Researcher: The target is a viral helix-turn-helix DNA binding domain protein.

Target sequence: MSDHQRTLRTVAEANGWTRRVESPWSWWSESYVRETGGQSERIHLRWRQGRLTDVAAYNHIGVIVVPKRAKVREVRELLESARE

Starting antibody Fv: VH: EVQLVQSGAEVKKPGSSVKVSCKASGGRFRFSVFSWVRQAPGQGLEWMGVITPLFDTANYAQKFQGRVTITADESTSTAYMELSSLRSEDTAVYYCARDSLVPNLENSRTYWGQGTLVTVSS VL: NFMLTQPHSVSESPGKTVTISCTRSSGSIGDNSVQWYQQRPGSAPTTVIYDNSRRPSGVPDRFSGSIDSSSNSASLTISGLKTEDEADYYCQSSEPTENVYVFGGGTKLTVL

A model of the two together, with the target as the first chain:
């Protein structure tokens, strides 16, 4: 597990996210789910050789966003975001 | 309060392009999800695509892939939609719509711009 | 991709209850949040239900939403109908694996 992956996991736990390990047949390596007043947020991550290669984010309306380039900093910003 | 103000109506010739702006105020622009939705006269709502400024990444409906470009400028809090190779069937009201990536328990609604009429005629 | 099918029109008298259906053609209705929008003539849409059954602040509690996995559909129910409820209503959901939003075809509600 890379330093980046460990960092994101620590940030997620500190901000109320629950980690889920994906099945071995899934494109995604892991996901994070956070419930806020019954509204669910989801973030899916794919790690290859210690690098973050793919990200998808869902919000309470079901929008998925797949960045052209996956950056740890942008994922950290989302994980640390407080509700409005 | 969250507000979206769109650019004014346009009359365009077939084969040209149009770029519609959507100025956002209120909320956090970076954690927004901006969709572009159009409505032809007498017709329903049709989704065109979406952008999330945090990731600077747009996704497009297959029907518009290759003709639409959606961008966001955080410095001006403005989202843009550009549609090229215009045809008469592209005549519609074009809406921007904003959702938050982060839930707001009391105000988790989609905010819509006032709409921009684009008329394509020869 | 998938489709969301709504009746073209519904009508009912003031004070009564109407239900507008929204049936998903493929994939599970329960796996992706359903939103409902109201659109009055000449106006932009506004949200009346989000996340299947939640109301934004300011939306009267006579508006309610639900989903039914057995029929793979969502429903918007408006009780105590008022003439001001006369509008077009659209359901909306998504398909995450295809990065798409889909709107239903819309339902014109007429209040007698």
């Amino acid at each position: 597990m890379s330093d980046h992956q460990r960092t994101l996991r620590t940030v997620a736990e500190a901000n109320g996210w629950t980690r889920r390990v994906e099945s071995p047949w899934s494109w995604w390596s892991e996901s994070y789910v956070r419930e806020t007043g019954g509204q669910s947020e989801r973030i899916h991550l794919r790690w290859r050789q210690g690098r973050l290669t793919d990200v998808a984010a869902y919000n309470h309306i079901g929008v998925i966003v797949v960045p052209k380039r996956a950056k740890v900093r942008e994922v950290r910003e989302l994980l640390e975001s407080a509700r409005e | 309060e969250v507000q979206l103000v769109q650019s004014g109506a346009e009359v365009k010739k077939p084969g040209s392009s149009v770029k519609v702006s959507c100025k956002a105020s209120g909320g956090r622009f970076r954690f927004s999800v901006f969709s572009w939705v159009r409505q032809a006269p007498g017709q329903g709502l049709e989704w065109m695509g979406v952008i999330t400024p945090l990731f600077d990444t747009a996704n497009y409906a297959q029907k518009f892939q290759g003709r639409v470009t959606i961008t966001a400028d955080e410095s001006t809090s403005t989202a843009y939609m550009e549609l090229s190779s215009l045809r008469s069937e592209d005549t519609a009201v074009y809406y921007c719509a904003r959702d938050s990536l982060v839930p707001n328990l009391e105000n988790s609604r989609t905010y819509w711009g006032q709409g921009t009429l684009v008329t394509v005629s020869s | 991709n998938f489709m969301l099918t709504q009746p073209h029109s519904v009508s009912e008298s003031p004070g009564k209850t109407v239900t507008i259906s929204c049936t998903r053609s493929s994939g599970s209705i329960g796996d992706n949040s359903v939103q409902w929008y109201q659109q009055r003539p000449g106006s932009a849409p506004t949200t009346v239900i989000y996340d299947n059954s939640r109301r934004p602040s300011g939306v009267p509690d006579r508006f309610s939403g639900s989903i039914d996995s057995s029929s793979n559909s969502a429903s918007l129910t408006i009780s105590g109908l008022k003439t001001e409820d006369e509008a077009d209503y659209y359901c909306q959901s998504s398909e995450p694996t295809e990065n798409v939003y889909v709107f239903g075809g819309g339902t014109k509600l007429t209040v007698l």

Modeller: All structures and outcomes here are computed predictions, not laboratory measurements.

Researcher: Numbering sequentially along the heavy (HC) and light (LC) chains, what does isoleucine in place of HC Arg28 do? The arginine forms a salt bridge with target Glu84 and hydrogen-bonds to the Ala82 backbone.

Modeller: It is predicted to diminish binding. Isoleucine touches target Glu84 and bonds to it through its backbone, but probably cannot make up for the lost charge pair. LC Tyr50 also loses its hydrogen bond to target Gln39.

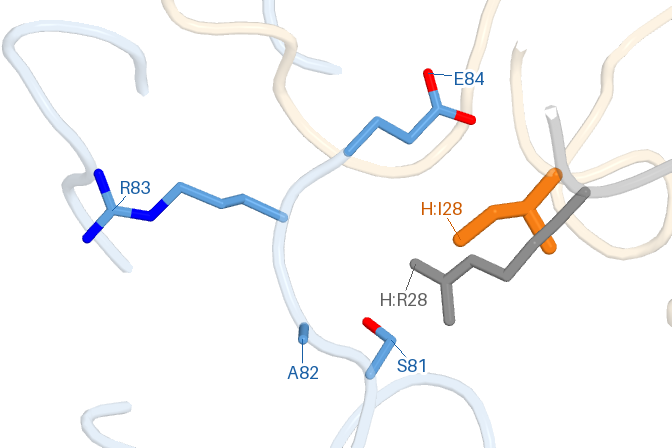
Isoleucine (orange) in place of HC Arg28 (gray), with target Ser81, Ala82, Arg83 and Glu84 (blue). Throughout, dashed lines are the polar contacts of just the one model drawn; the description keeps to bonds found in a majority of the models.

Researcher: What about alanine in place of HC Thr57, with valine in place of HC Pro103? The originals touch target Pro67 and Glu41, respectively.

Modeller: The modelled interaction gets stronger, so both carry forward. Alanine keeps the Pro67 contact, while valine meets target Thr36, Gln39, Glu41 and His60 and makes a backbone hydrogen bond to Glu41. Replacing proline frees a backbone NH, which may help, though neither substitution is tested alone. The LC Tyr50 bond is lost here too.

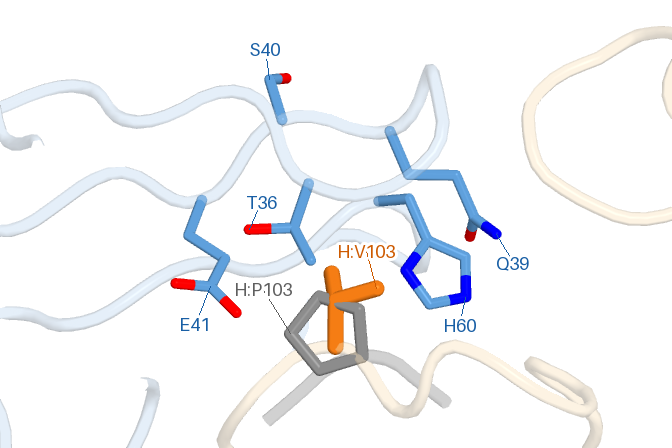
Valine in place of HC Pro103, with target Thr36, Gln39, Glu41 and His60.

Researcher: And tyrosine in place of HC Leu101, which rests against target Leu78?

Modeller: That is expected to reduce affinity relative to the best design so far. Tyrosine keeps target Leu78, reaches Ala57, Tyr58 and Val65, and hydrogen-bonds to Asn59 and the Arg42 backbone. These added contacts don't explain the decline, although the larger ring may crowd the site.

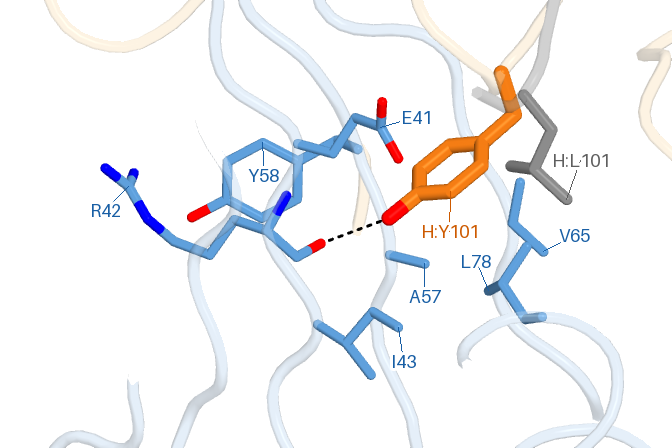
Tyrosine in place of HC Leu101, with target Arg42, Ala57, Tyr58, Val65 and Leu78.

Researcher: How about leucine in place of HC Phe55, plus isoleucine in place of LC Val100? The phenylalanine covers target Val65, Pro67 and Glu74; the valine has no lasting contact.

Modeller: The calculation strongly disfavors this variant. Leucine keeps the same neighbors and isoleucine stays unengaged. HC Asn104 gains a hydrogen bond to target Glu84, while LC Gln35 loses one to target Ile61. Leucine may fill the space less well than a flat ring, but the two substitutions' effects cannot be separated.

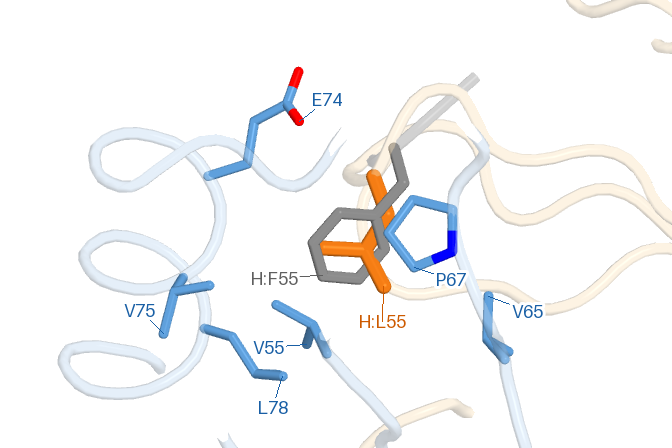
Leucine in place of HC Phe55, with target Val65, Pro67, Glu74 and Leu78.

Researcher: HC Leu54 lies against the target's helix at Glu74, Glu77 and Leu78. What happens with tyrosine in its place?

Modeller: The modelled interaction gets much weaker. No reliable bound arrangement emerges, so the new contacts are unknown. Possibly the helix leaves too little room for tyrosine.

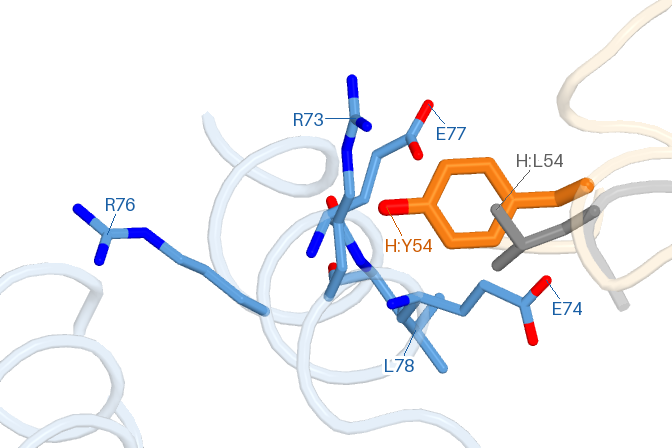
Tyrosine in place of HC Leu54, overlaid on the earlier pose, with target Glu74, Glu77 and Leu78.

Researcher: What of aspartate in place of HC Val33, with glutamine in place of LC Pro96? The valine contacts target Val63, and the proline target Tyr58 and Ile64.

Modeller: Together they are predicted to be highly deleterious. Aspartate hydrogen-bonds to target Asn59 instead, glutamine only grazes the proline's partners, and LC Ser94 loses its bond to target Gly62. Polar replacements plausibly suit this largely hydrophobic strand surface poorly.

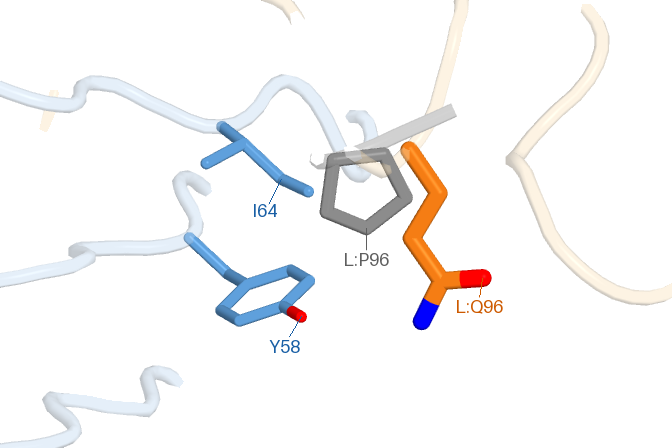
Glutamine in place of LC Pro96, with target Tyr58 and Ile64.

Researcher: And asparagine in place of HC Val103, which sits among target Thr36, Gln39, Glu41 and His60?

Modeller: That is predicted to be neutral, and valine stays. Asparagine drops target Gln39, keeps the backbone bond to Glu41, and adds hydrogen bonds with His60 and the Glu84 backbone. The new bonds may only repay the cost of removing water from the amide.

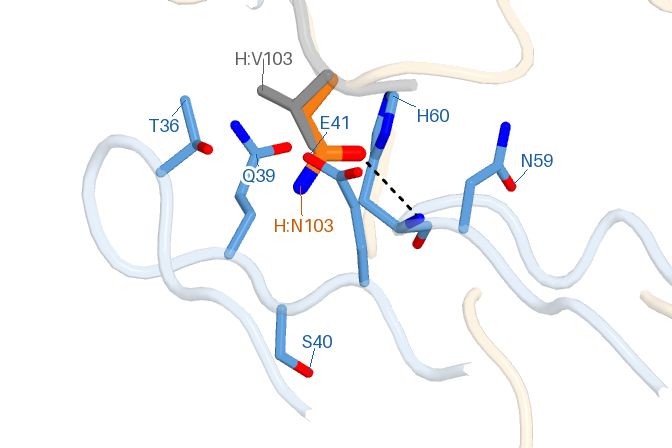
Asparagine in place of HC Val103, with target Thr36, Gln39, Glu41 and His60.

Researcher: Take histidine in place of HC Thr52 and leucine in place of LC Gln35. The threonine touches target Val65; the glutamine touches target Ile61 and bonds to its backbone. What follows?

Modeller: Predicted binding diminishes. Both positions keep their neighbors, but leucine cannot make the hydrogen bond, and HC Leu105 slips off target Thr36. Either loss, or histidine's bulk, could be responsible.

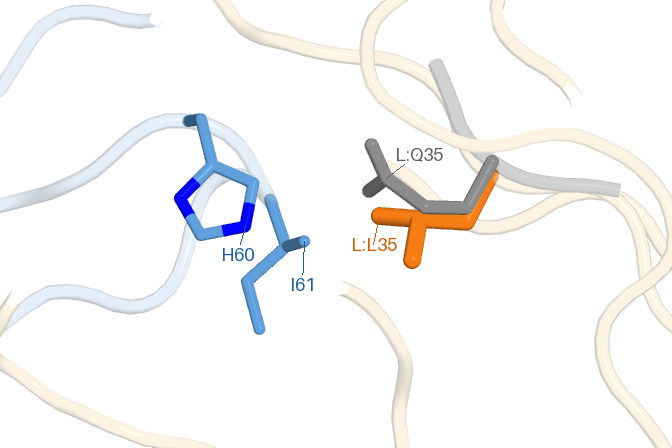
Leucine in place of LC Gln35, with target His60 and Ile61.

Researcher: What about threonine in place of HC Ser100, whose backbone hydrogen-bonds to target Asn59?

Modeller: Expected affinity is essentially unchanged, so serine remains. The bond persists, presumably because it doesn't depend on the side chain, and HC Asn104 gains one to target Glu84 without evident benefit.

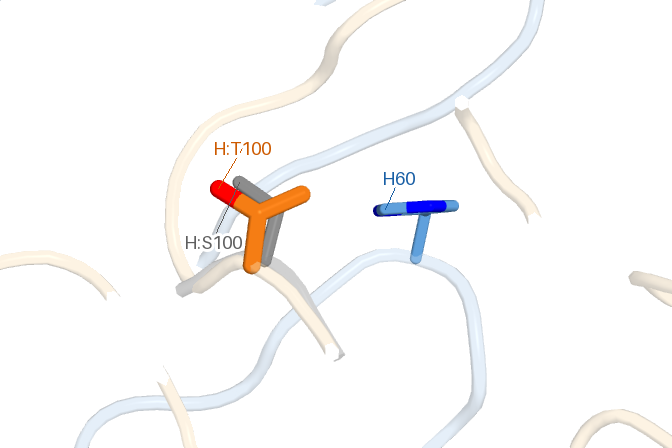
Threonine in place of HC Ser100, with target His60.

Researcher: And tyrosine in place of HC Arg30, with glutamate in place of LC Gln35? The arginine forms a salt bridge with target Glu77, and the glutamine bonds to target Ile61's backbone.

Modeller: The pair is disfavored by the calculation. Tyrosine touches and hydrogen-bonds to target Glu77, which HC Leu54 no longer contacts. Glutamate still touches target Ile61 but loses the bond. Giving up a charge pair and setting an acid beside a hydrophobic residue could each be costly.

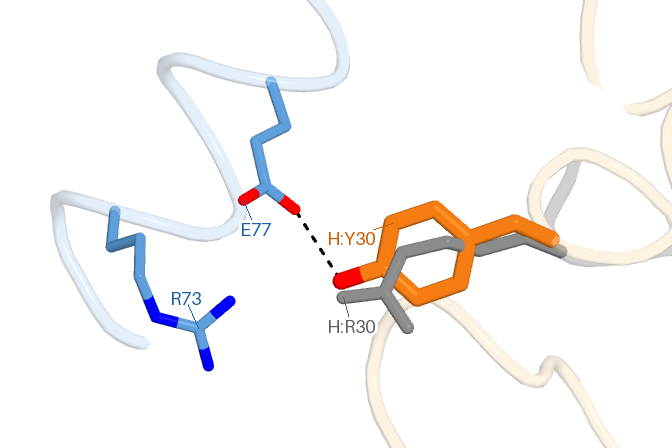
Tyrosine in place of HC Arg30, with target Arg73 and Glu77.

Researcher: How does glycine in place of HC Val102 fare with lysine in place of LC Arg54? The valine brushes target Glu41, Leu78, Ser81, Ala82 and Glu84; the arginine hydrogen-bonds to target Gly38's backbone.

Modeller: The modelled interaction weakens. Lysine preserves that bond and LC Tyr50 regains its bond to target Gln39, but glycine grazes only Glu41. It may leave a gap or loosen the third HC loop, though lysine could contribute too.

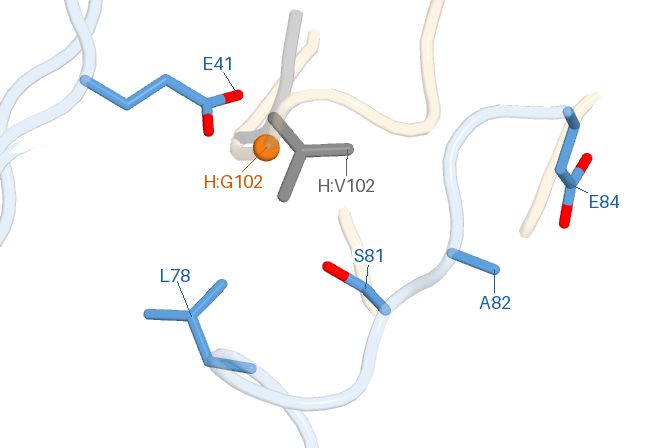
Glycine in place of HC Val102, with target Glu41, Leu78, Ser81, Ala82 and Glu84.

Researcher: What about serine in place of LC Pro96 and proline in place of LC Asn99? The existing proline contacts target Tyr58 and Ile64; the asparagine has no consistent partner.

Modeller: This variant is predicted to boost binding and becomes the best design so far. Serine only skims target Tyr58 and Val63, the new proline settles against target Val65, and LC Gln35 loses its bond to target Ile61. Moving the proline may shape the loop more suitably, though neither substitution can take sole credit.

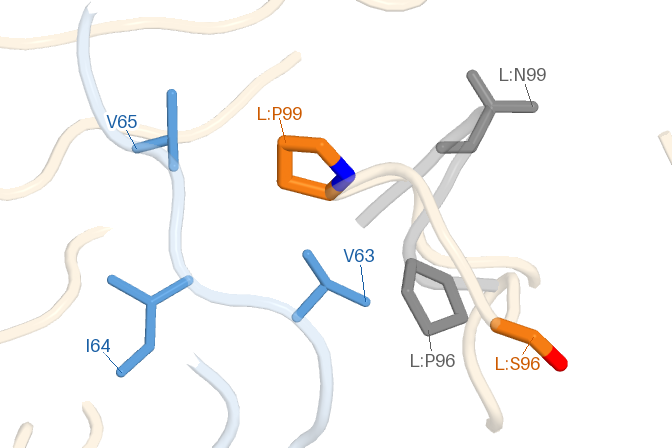
Serine in place of LC Pro96 and proline in place of LC Asn99, with the old binder overlaid on the new pose beside target Val63, Ile64 and Val65.

Researcher: And threonine in place of HC Ala58, which makes no sustained target contact?

Modeller: It is expected to enhance affinity, and it carries forward. Threonine doesn't engage the target either, so contacts offer no explanation. An indirect effect on the loop bearing HC Leu54 and Phe55 is conceivable.

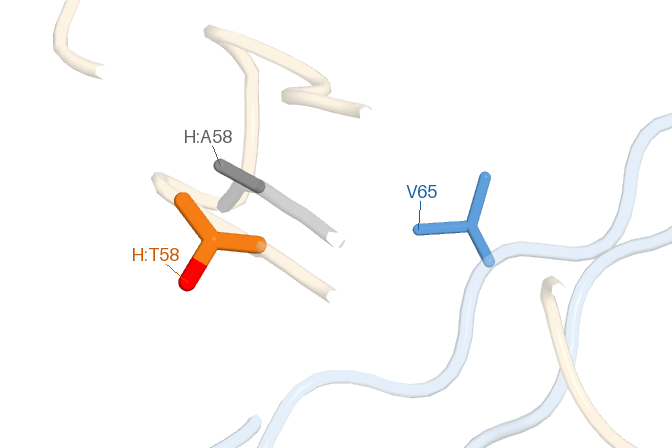
Threonine in place of HC Ala58, with target Val65.

Researcher: What of tyrosine in place of HC Phe55, plus glycine in place of HC Ser100? The ring now contacts target Val65, Pro67, Glu74 and Leu78; the serine bonds to target Asn59 and Glu84.

Modeller: Predicted binding falls sharply, and the binder cannot be placed with confidence. The added hydroxyl might fit poorly in that mostly nonpolar site, or glycine might make its loop too flexible.

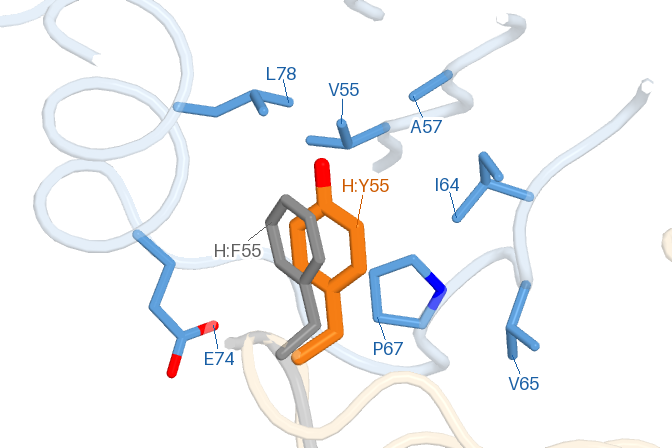
Tyrosine in place of HC Phe55, with target Val65, Pro67, Glu74 and Leu78.

Researcher: How about tyrosine in place of LC Asp51, which is in marginal contact with target Gln39, His60 and Ile61?

Modeller: The substitution is predicted to be deleterious. Tyrosine sits more fully against target Gln39 and His60, so the contacts alone don't account for the result.

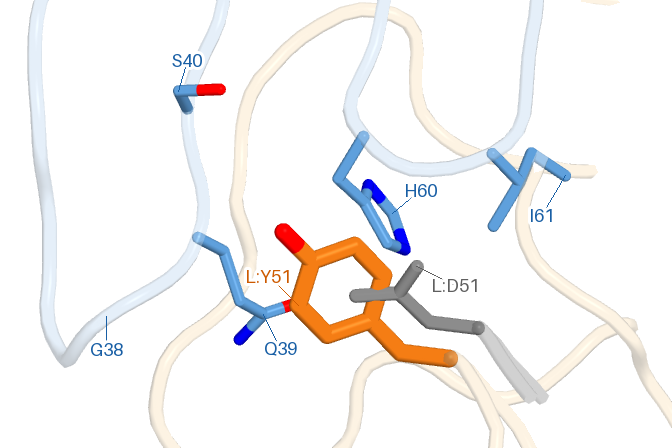
Tyrosine in place of LC Asp51, with target Gln39, His60 and Ile61.

Researcher: And glycine in place of LC Glu95, which just reaches target Ile64?

Modeller: The calculation shows no real preference, and glutamate stays. Glycine keeps that faint contact, suggesting the side chain contributes little.

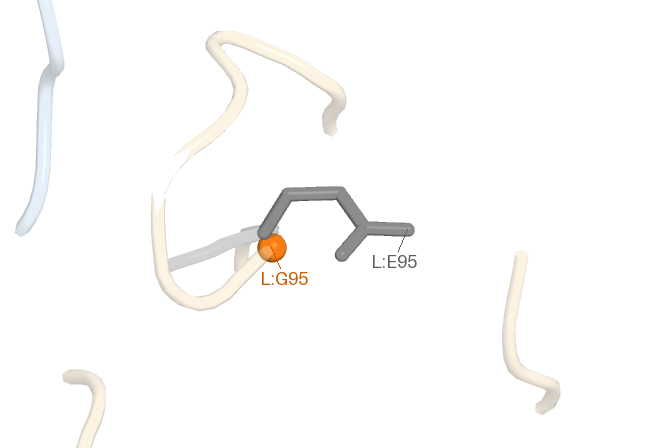
Glycine in place of LC Glu95, with no target residue near enough to draw.

Researcher: What about glycine in place of LC Ser94, with leucine in place of LC Pro99? The serine hydrogen-bonds to target Gly62's backbone, and the proline now lies against target Ile64 and Val66.

Modeller: They are expected to reduce affinity. Glycine loses the bond, and leucine merely brushes target Ile61 and Val63. The loop probably loses both anchoring and stiffness, with each substitution's share unknown.

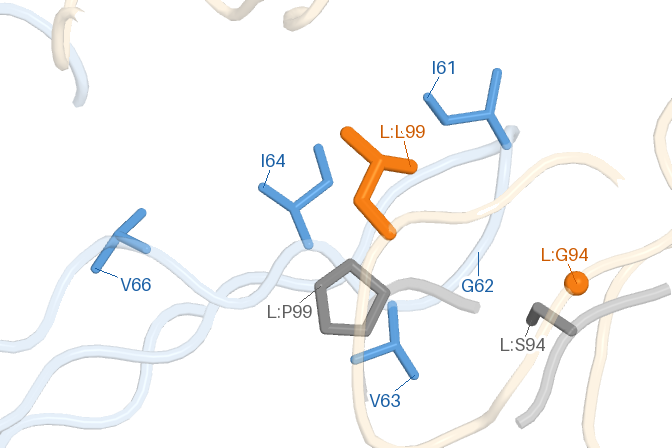
Glycine in place of LC Ser94 and leucine in place of LC Pro99, with target Ile61, Gly62, Val63, Ile64 and Val66.

Researcher: Which design is best overall?

Modeller: The one carrying HC Ala57, Thr58 and Val103 with LC Ser96 and Pro99. Its modelled interaction is much stronger than the starting design's.

Its sequence: VH: EVQLVQSGAEVKKPGSSVKVSCKASGGRFRFSVFSWVRQAPGQGLEWMGVITPLFDATNYAQKFQGRVTITADESTSTAYMELSSLRSEDTAVYYCARDSLVVNLENSRTYWGQGTLVTVSS VL: NFMLTQPHSVSESPGKTVTISCTRSSGSIGDNSVQWYQQRPGSAPTTVIYDNSRRPSGVPDRFSGSIDSSSNSASLTISGLKTEDEADYYCQSSESTEPVYVFGGGTKLTVL

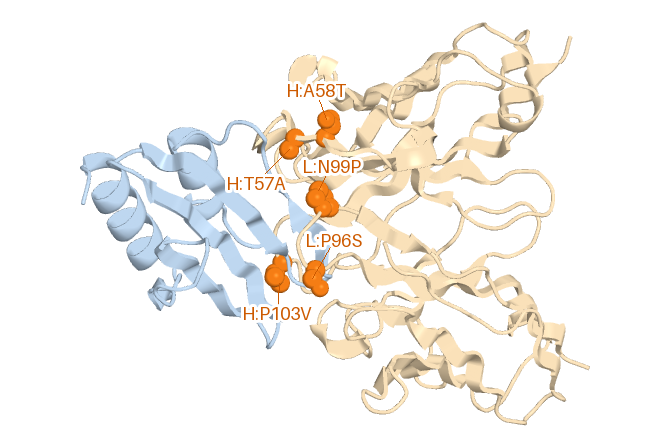
The whole final complex, with the target pale blue, the binder pale orange and side chains that differ from the start as orange spheres.

Researcher: What does this target want from a binder?

Modeller: The predictions favor closely fitting hydrophobic side chains over the target's strand at Val63 to Val65 and its helix around Leu78. That means leucine at HC 54 and 101 and, on evidence from paired substitutions, phenylalanine at HC 55 and valine at HC 33. They also favor positive charges facing the target's acids, with HC Arg28 and Arg98 at Glu84 and HC Arg30 at Glu77.

In the third HC loop, valine at 102 is retained, and either valine or asparagine suits 103, beside target Glu41 and His60. In the third LC loop, the favored arrangement has Ser94 and Ser96 hydrogen-bonding to target Gly62 and Tyr58, and Pro99 against target Ile64 and Val66. Threonine is preferred to alanine at HC 58 despite lacking a steady contact.

The calculation disfavors tyrosine at HC 54, HC 101 and LC 51, along with variants that give up the salt bridges at HC 28 or 30, put an acid at HC 33, or place glycine at HC 100, HC 102 or LC 94. Extra contacts alone do not ensure better predicted binding; size and chemistry appear to matter more.